Researcher: The target is an (S)-ureidoglycine aminohydrolase cupin domain-containing protein, with this sequence: MSRFVIAFLAGACLSAPTFAGDDMTKHPQKMSKAEIAGEIFKDKRLVVMTHEGEEGPYQTEDVETFLSTDKKFDSGMYRSGPVRMTLEPYGVDEFMYFLEGGVTLTSDDGTVTEIKAGDAVTIGKEWRGTWDTKGYTKIYVIYSPTPMVGEE

The starting minibinder is: MKKKLSPIQYMFIARALLRKVDAERAVVHVEEGTLIMYITADVTEEELKKLLESARKIEKRYGIKIYLFITPKQ

A model of the two together, with the target as the first chain:
Amino acid sequence: MSRFVIAFLAGACLSAPTFAGDDMTKHPQKMSKAEIAGEIFKDKRLVVMTHEGEEGPYQTEDVETFLSTDKKFDSGMYRSGPVRMTLEPYGVDEFMYFLEGGVTLTSDDGTVTEIKAGDAVTIGKEWRGTWDTKGYTKIYVIYSPTPMVGEE
Amino acid sequence: MKKKLSPIQYMFIARALLRKVDAERAVVHVEEGTLIMYITADVTEEELKKLLESARKIEKRYGIKIYLFITPKQ
């Protein structure tokens, strides 16, 4: 059973909806130098999420710059606070370029891969392991063989 | 079989739901099995219907709970 709560309805004067984001495939989607340096996180597309983590809550910030028509190819920028989590498995193929901070990736066989600012890494959907970070900012590209969760 | 959703999957769900409305602001909280969204947006009846239909479908498909709190813009 879902719970939907509509807090308080405004008066009769509601603005018409705007149809954002439906032209992502019509033109190239540039990320400028200034955006990559951090200004993209002022964009109205920004989604800020607070998560419960194993070692307390942490925050993430996501700006999706592109989602393909078939919902299988996705790119954007992302920031994360400190978090440690286990992937069983990762579930998507993801290319990442780290601009700030980093992550320690420990595979289920114990192999450790350290990623720092200026490094790139690609993780396949089959990967199982631990993601451990004190925080980071990245550029990402994601591929999934099926449409992204929630887009079906 | 019940699936535990990863943070990445909750991010995808939140983005998919927010695409149904022209949000001025959204605050999203994730607990295990629960997605809570506080959305500031002026929504039409059609947009609200589509948003609720999508949220219900996601709840059923993935076995999670979704709470939506929609507040009009100033």

Modeller: Every structure and binding outcome here is a prediction, and nothing has been measured.

Researcher: What does M11K do to the binder?

Modeller: Computed binding goes up sharply, and this mutant becomes the template. Met11, in the first helix, rests against the target's Met49, Asp62 and Tyr78. Lys11 instead forms salt bridges with Asp62, Glu64 and Asp74 and a hydrogen bond to Tyr140, taking over several partners from the binder's Arg15. A positive charge plausibly suits this acidic patch, though that does not show a charge is required here.

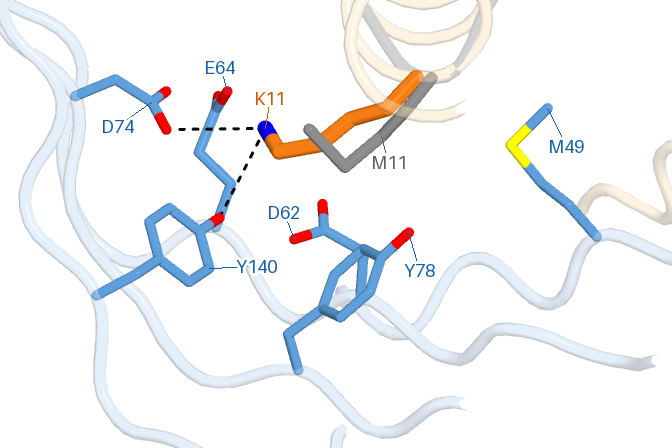
M11K, with the old side chain in gray, the new in orange, and target residues including Asp62, Glu64 and Asp74 in blue. These views use one predicted model apiece and draw its polar contacts as dashes; some don't hold up in repeat predictions, and the text doesn't count them.

Researcher: What about E47Q, in the second helix?

Modeller: It ranks about the same, so the template stays. Neither Glu47 nor Gln47 makes steady contact with the target, which may be why the charge matters little.

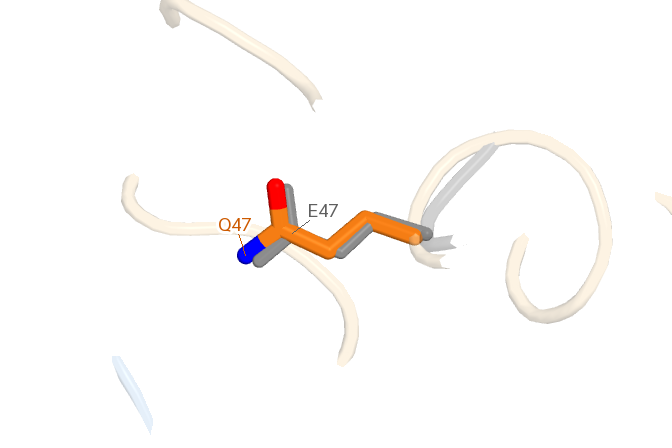
E47Q, with no target residue near enough to be drawn.

Researcher: And T71S, in the third strand?

Modeller: Predicted affinity is essentially unchanged, and Thr71 stays. Threonine and serine both only graze the target's Ala7, so the methyl group seems to contribute little.

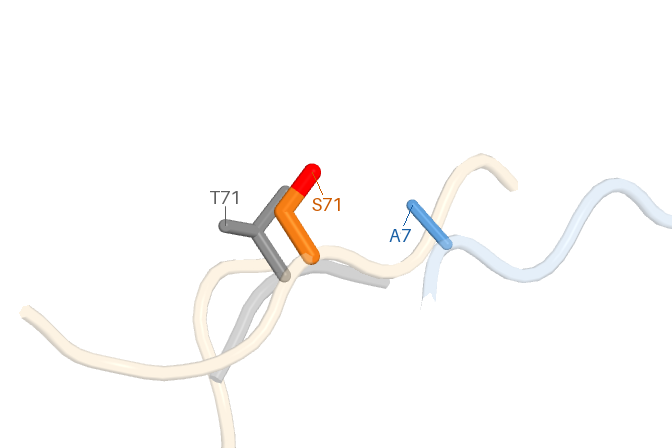
T71S beside the target's Ala7.

Researcher: How does E24D/R25P/V30A/S54K fare?

Modeller: It is predicted to bind better and becomes the template. In the binder's loop, Asp24 stays marginal like Glu24, while Pro25 lies against the target's Lys44, where Arg25 had no steady contact. Ala30 keeps the first strand's backbone hydrogen bonds to the target's Thr50 and Glu52, but touches Met49 instead of His51. Lys54, in the second helix, donates a hydrogen bond to the backbone of the target's Gly150, which Ser54 hardly reached. The binder's Ala26 also gains backbone pairing with the target's Leu46. No single mutation can take the credit.

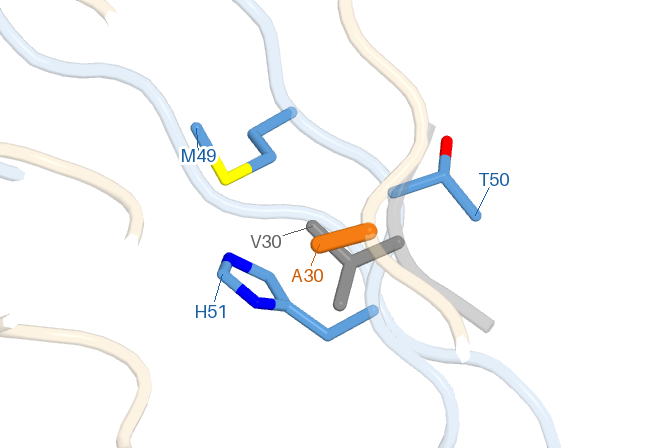
V30A with the target's Met49, Thr50 and His51.

Researcher: What happens with R15Y/R19Y/V28M/K54N?

Modeller: The modelled interaction gets much weaker, and the template is kept. In the first helix, Tyr15 still hydrogen-bonds to the target's backbone but cannot replace Arg15's salt bridge to Asp62. Tyr19 gives up Arg19's bridges to the target's Glu64 and Glu151, and Asn54 loses the bond to Gly150. Met28 preserves the strand pairing. Removing positive charge from an acidic surface is a likely cause, though the mutations are not separated.

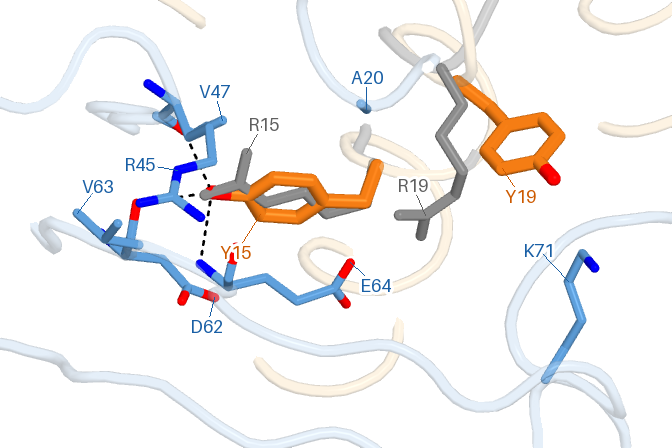
R15Y/R19Y with target residues including Arg45, Asp62, Glu64 and Lys71.

Researcher: And K54D alone?

Modeller: Computed binding goes down, so Lys54 stays. Aspartate is short, cannot donate the hydrogen bond to the target's Gly150, and may be repelled by nearby Glu151 and Glu152. The binder's Ala55, Arg56 and Leu68 also lose contact with the target's Phe4, so the effect may spread beyond one bond.

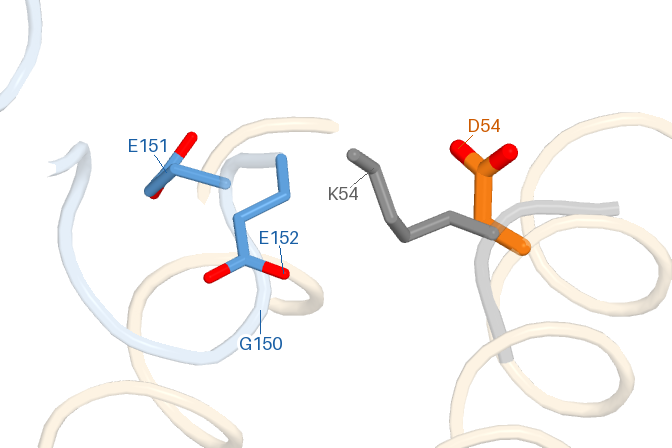
K54D near the target's Gly150, Glu151 and Glu152.

Researcher: What does K11L/R61K give?

Modeller: It ranks level with the template and is not carried forward. Leu11 trades the lysine's salt bridges for packing against the target's Met49, Asp62 and Tyr78, while the binder's Arg15 regains Glu64 and Asp74. Lys61, in the second helix, bridges to the target's Glu152, which Arg61 only brushed. Position 11 apparently need not be charged when Arg15 covers the acids. Yet Met11 had the same partners as leucine, so the contacts leave its poorer showing unexplained.

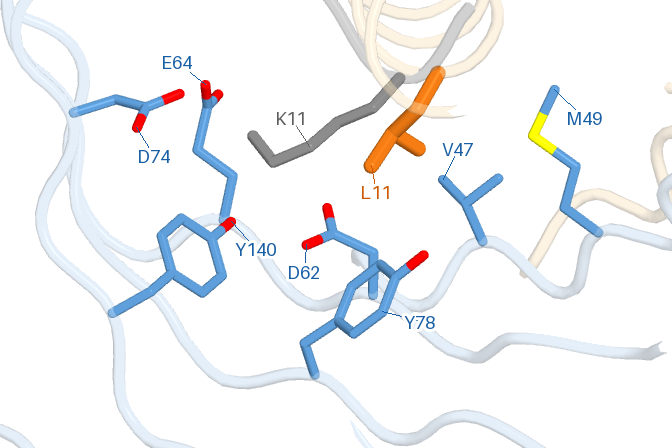
K11L among target residues including Met49, Asp62, Tyr78 and Tyr140.

Researcher: What about P25G?

Modeller: Predicted affinity holds roughly steady, and Pro25 stays. Glycine loses the proline's packing against the target's Lys44, and the binder's Asp22 loses its salt bridge to that lysine. Neither contact seems decisive.

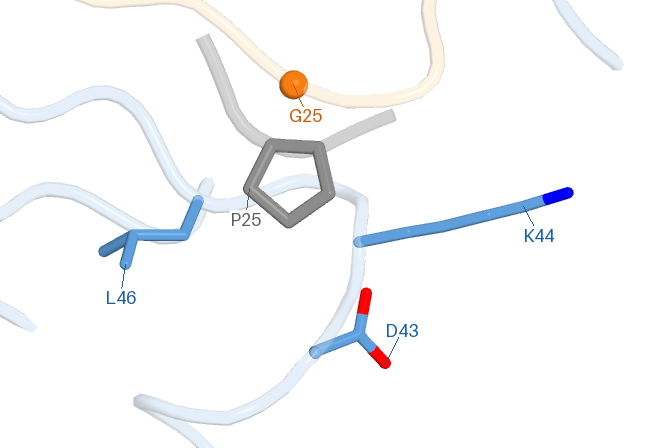
P25G beside the target's Asp43, Lys44 and Leu46.

Researcher: Both mutations in R15K/D22E preserve charge. How does that mutant rank?

Modeller: It ranks worse and is dropped. Lys15 bridges to the target's Asp62, Glu64 and Asp74, but lacks Arg15's hydrogen bonds to the backbone of Arg45 and Asp62. The binder's Lys11 also loses its bridge to Glu64. Glu22 keeps the bridge to the target's Lys44 while shifting from Phe19 to Thr18. Arginine's broad, hydrogen-bonding head may suit this patch better than a second lysine, although Glu22 could share the blame.

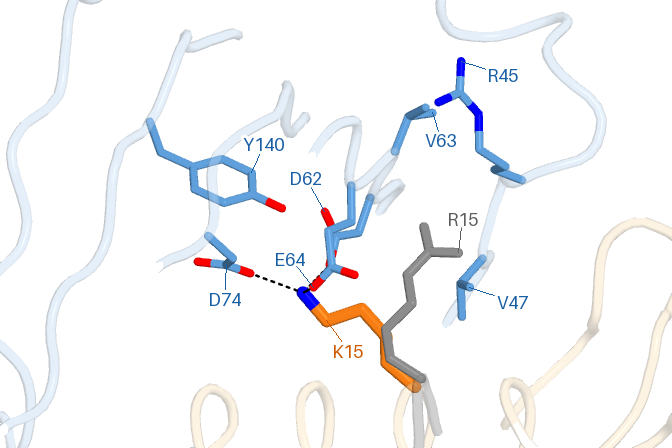
R15K with target residues including Arg45, Asp62, Glu64 and Asp74.

Researcher: And K65Q, in the third strand?

Modeller: Computed binding barely moves, leaving the template as it is. Lys65 lies against the target's Arg3, and glutamine mostly lets go. That contact between like-charged residues is probably worth little.

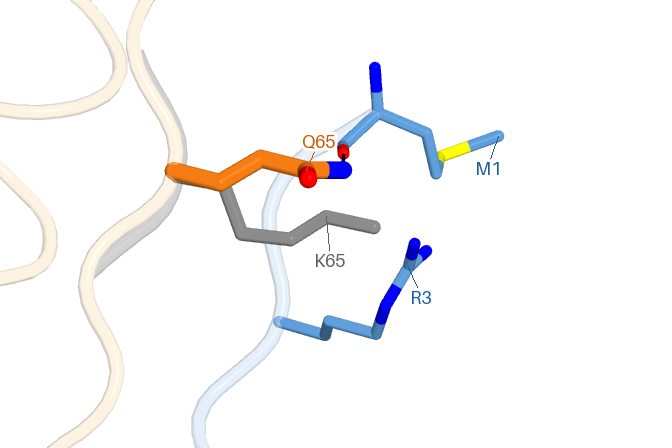
K65Q near the target's Met1 and Arg3.

Researcher: What comes of K11L/A23R?

Modeller: Predicted affinity rises, making this the new template. Leu11 again settles against the target's Met49, Asp62 and Tyr78, and the binder's Arg15 picks up Glu64, Asp74 and Tyr140. In the loop, Ala23 hardly reached the target's Lys44, whereas Arg23 lies along Arg45 and hydrogen-bonds to the backbone of Lys44, Arg45 and Leu46. Backbone carbonyls can welcome an arginine even within a basic stretch. Since K11L/R61K made no difference, Arg23 is the likelier source of the gain, but it is not tested alone.

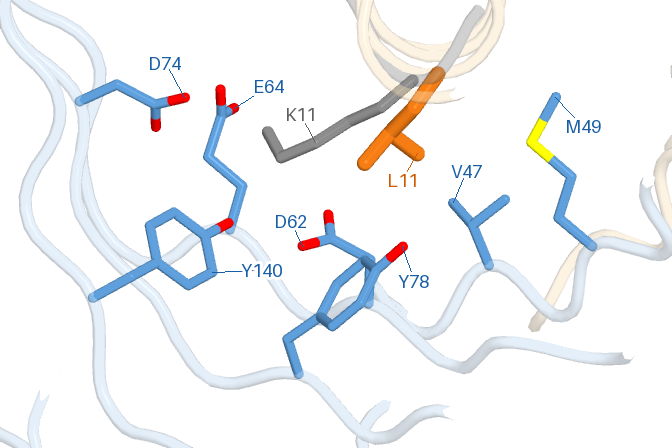
K11L with target residues including Met49, Asp62, Glu64 and Tyr78.

Researcher: What does Q9E do in the first helix?

Modeller: The modelled interaction is about as strong as before, and Gln9 stays. Both side chains rest on the target's Val149, a contact that presumably depends more on their similar shape than on charge.

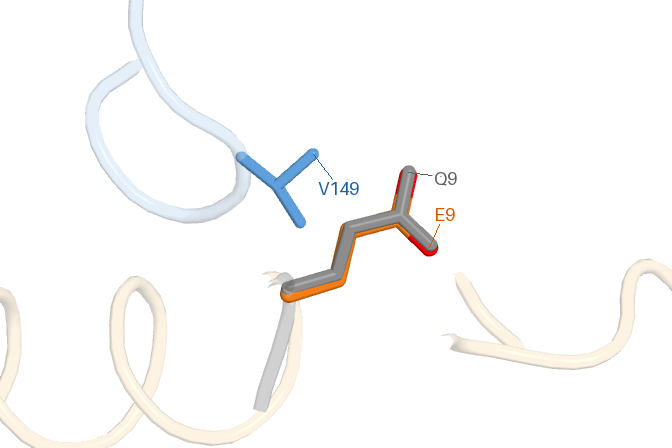
Q9E against the target's Val149.

Researcher: And E47S?

Modeller: It ranks much the same and is not adopted. In this template, Glu47 touches the target's Thr18 and Phe19 and hydrogen-bonds to the latter's backbone. Serine loses all of this, so those contacts appear dispensable.

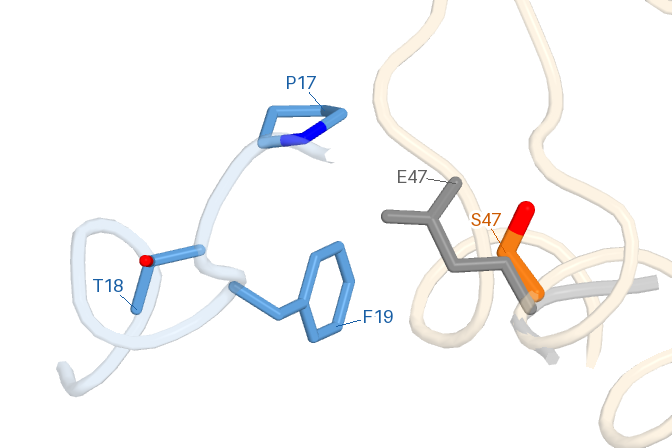
E47S near the target's Pro17, Thr18 and Phe19.

Researcher: How about L68I, in the third strand?

Modeller: There is no real change in computed binding, so Leu68 remains. Isoleucine touches the target's Phe4 instead of Ile6 and keeps the backbone hydrogen bond to Val5. Either hydrophobic side chain seems adequate for this strand pairing.

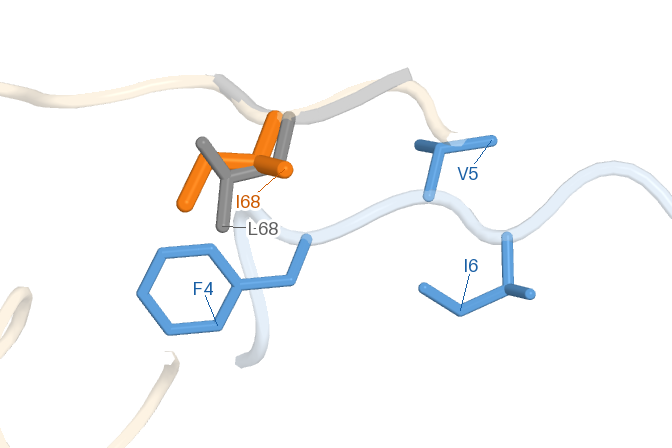
L68I alongside the target's Phe4, Val5 and Ile6.

Researcher: What happens with R23A/K54L/K57E/E59M?

Modeller: This mutant is predicted to bind far worse and is discarded. Ala23 loses the hydrogen bonds to the target's Lys44 to Leu46 backbone, and Leu54 loses the one to Gly150. Glu57, marginal like Lys57, adds negative charge near the target's acidic tail, and Met59 gives up Glu59's contact with Phe4. The binder shifts, and its Gln9 and Phe12 leave the target's Val149. The lost hydrogen bonds are plausible culprits, but their share is unknown.

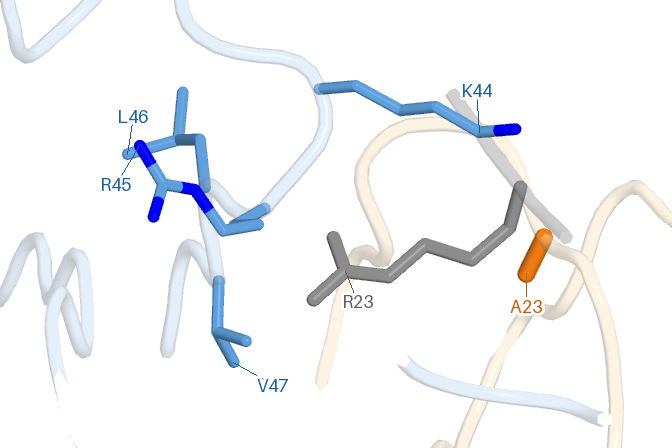
R23A with the target's Lys44, Arg45, Leu46 and Val47.

Researcher: And E32W/E59Q?

Modeller: Predicted affinity stays about level, and the template stands. Trp32, in a loop, finds no steady partner and loses Glu32's backbone hydrogen bond to the target's Glu52. Gln59 only skims the target's Arg3 and Phe4, loosening Glu59's packing on Phe4. Both positions look peripheral.

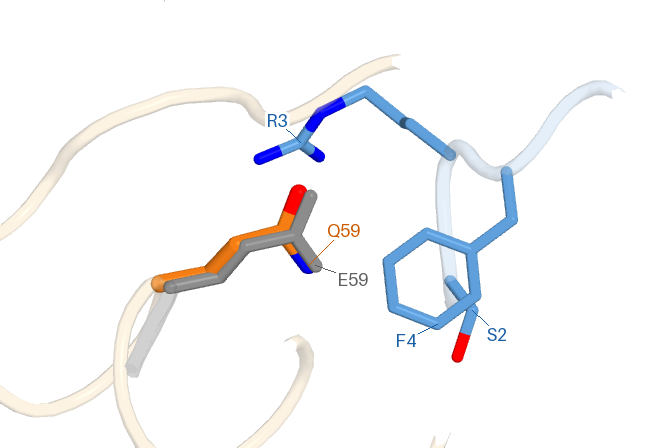
E59Q near the target's Ser2, Arg3 and Phe4.

Researcher: What does R19F/K57R/F69Y/T71V do?

Modeller: The modelled interaction gets weaker, so the template is retained. Phe19 in the binder exchanges Arg19's salt bridges to the target's Glu64 and Glu151 for packing on Leu67. Arg57 has no steady contact, and Lys57 had little. In the third strand, Tyr69 largely loses Phe69's hold on the target's Val5 and Ala7, and Val71 loses Thr71's contact with Leu9. The binder also shifts. Both mutants with an aromatic at position 19 rank worse, which suggests arginine suits it, though each carries other mutations.

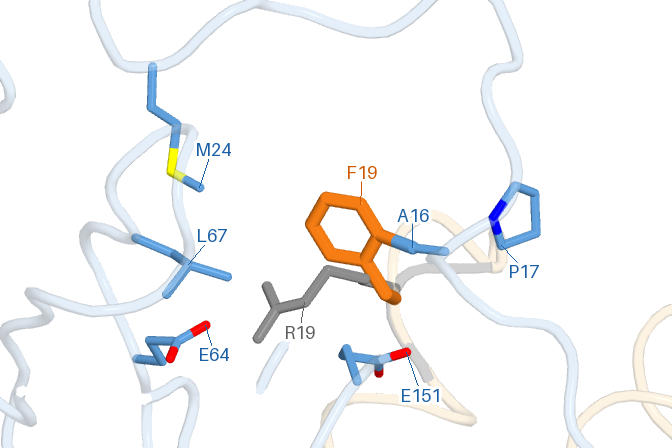
R19F with target residues including Glu64, Leu67 and Glu151.

Researcher: Which design is best overall?

Modeller: The template from K11L/A23R, which ranks far better than the start and has a confidently predicted interface. Relative to the start it carries M11L/A23R/E24D/R25P/V30A/S54K, giving this sequence: MKKKLSPIQYLFIARALLRKVDRDPAVVHAEEGTLIMYITADVTEEELKKLLEKARKIEKRYGIKIYLFITPKQ

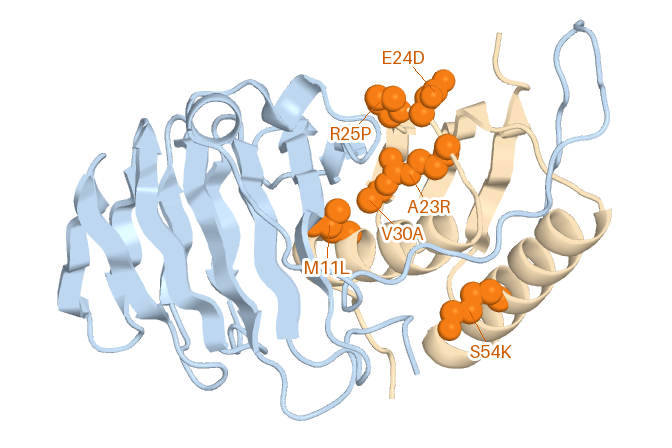
The final complex, with the target in pale blue, the binder in pale orange, and side chains that differ from the start as orange spheres.

Researcher: So what does this target want from a binder?

Modeller: The predictions favor positive, hydrogen-bonding side chains facing its acids and backbone. The binder's Arg15 serves the target's Asp62, Glu64 and Asp74, and Arg19 spans Glu64 and Glu151. Arg23 reaches the backbone from the target's Lys44 to Leu46, and Lys54 reaches that of Gly150. Binder position 11 accepts either lysine for the acids or leucine against Met49 and Tyr78.

The modelled interface also rests on the binder's Phe12, never varied, nestling among the target's Val92, Ile142, Met148 and Val149. Binder residues 26, 28 and 30 pair through their backbones with the target's Leu46 to Glu52, while hydrophobic residues 68 to 70 run along Val5 to Ala7. Binder positions 9, 25, 47 and 65 tolerate the changes tried.

The predictions argue most directly against aspartate at binder position 54, and against methionine rather than lysine at 11. From combined mutations, and so less certainly, they also discourage aromatics at 15 or 19, lysine at 15, and stripping the hydrogen-bond donors from 23 and 54.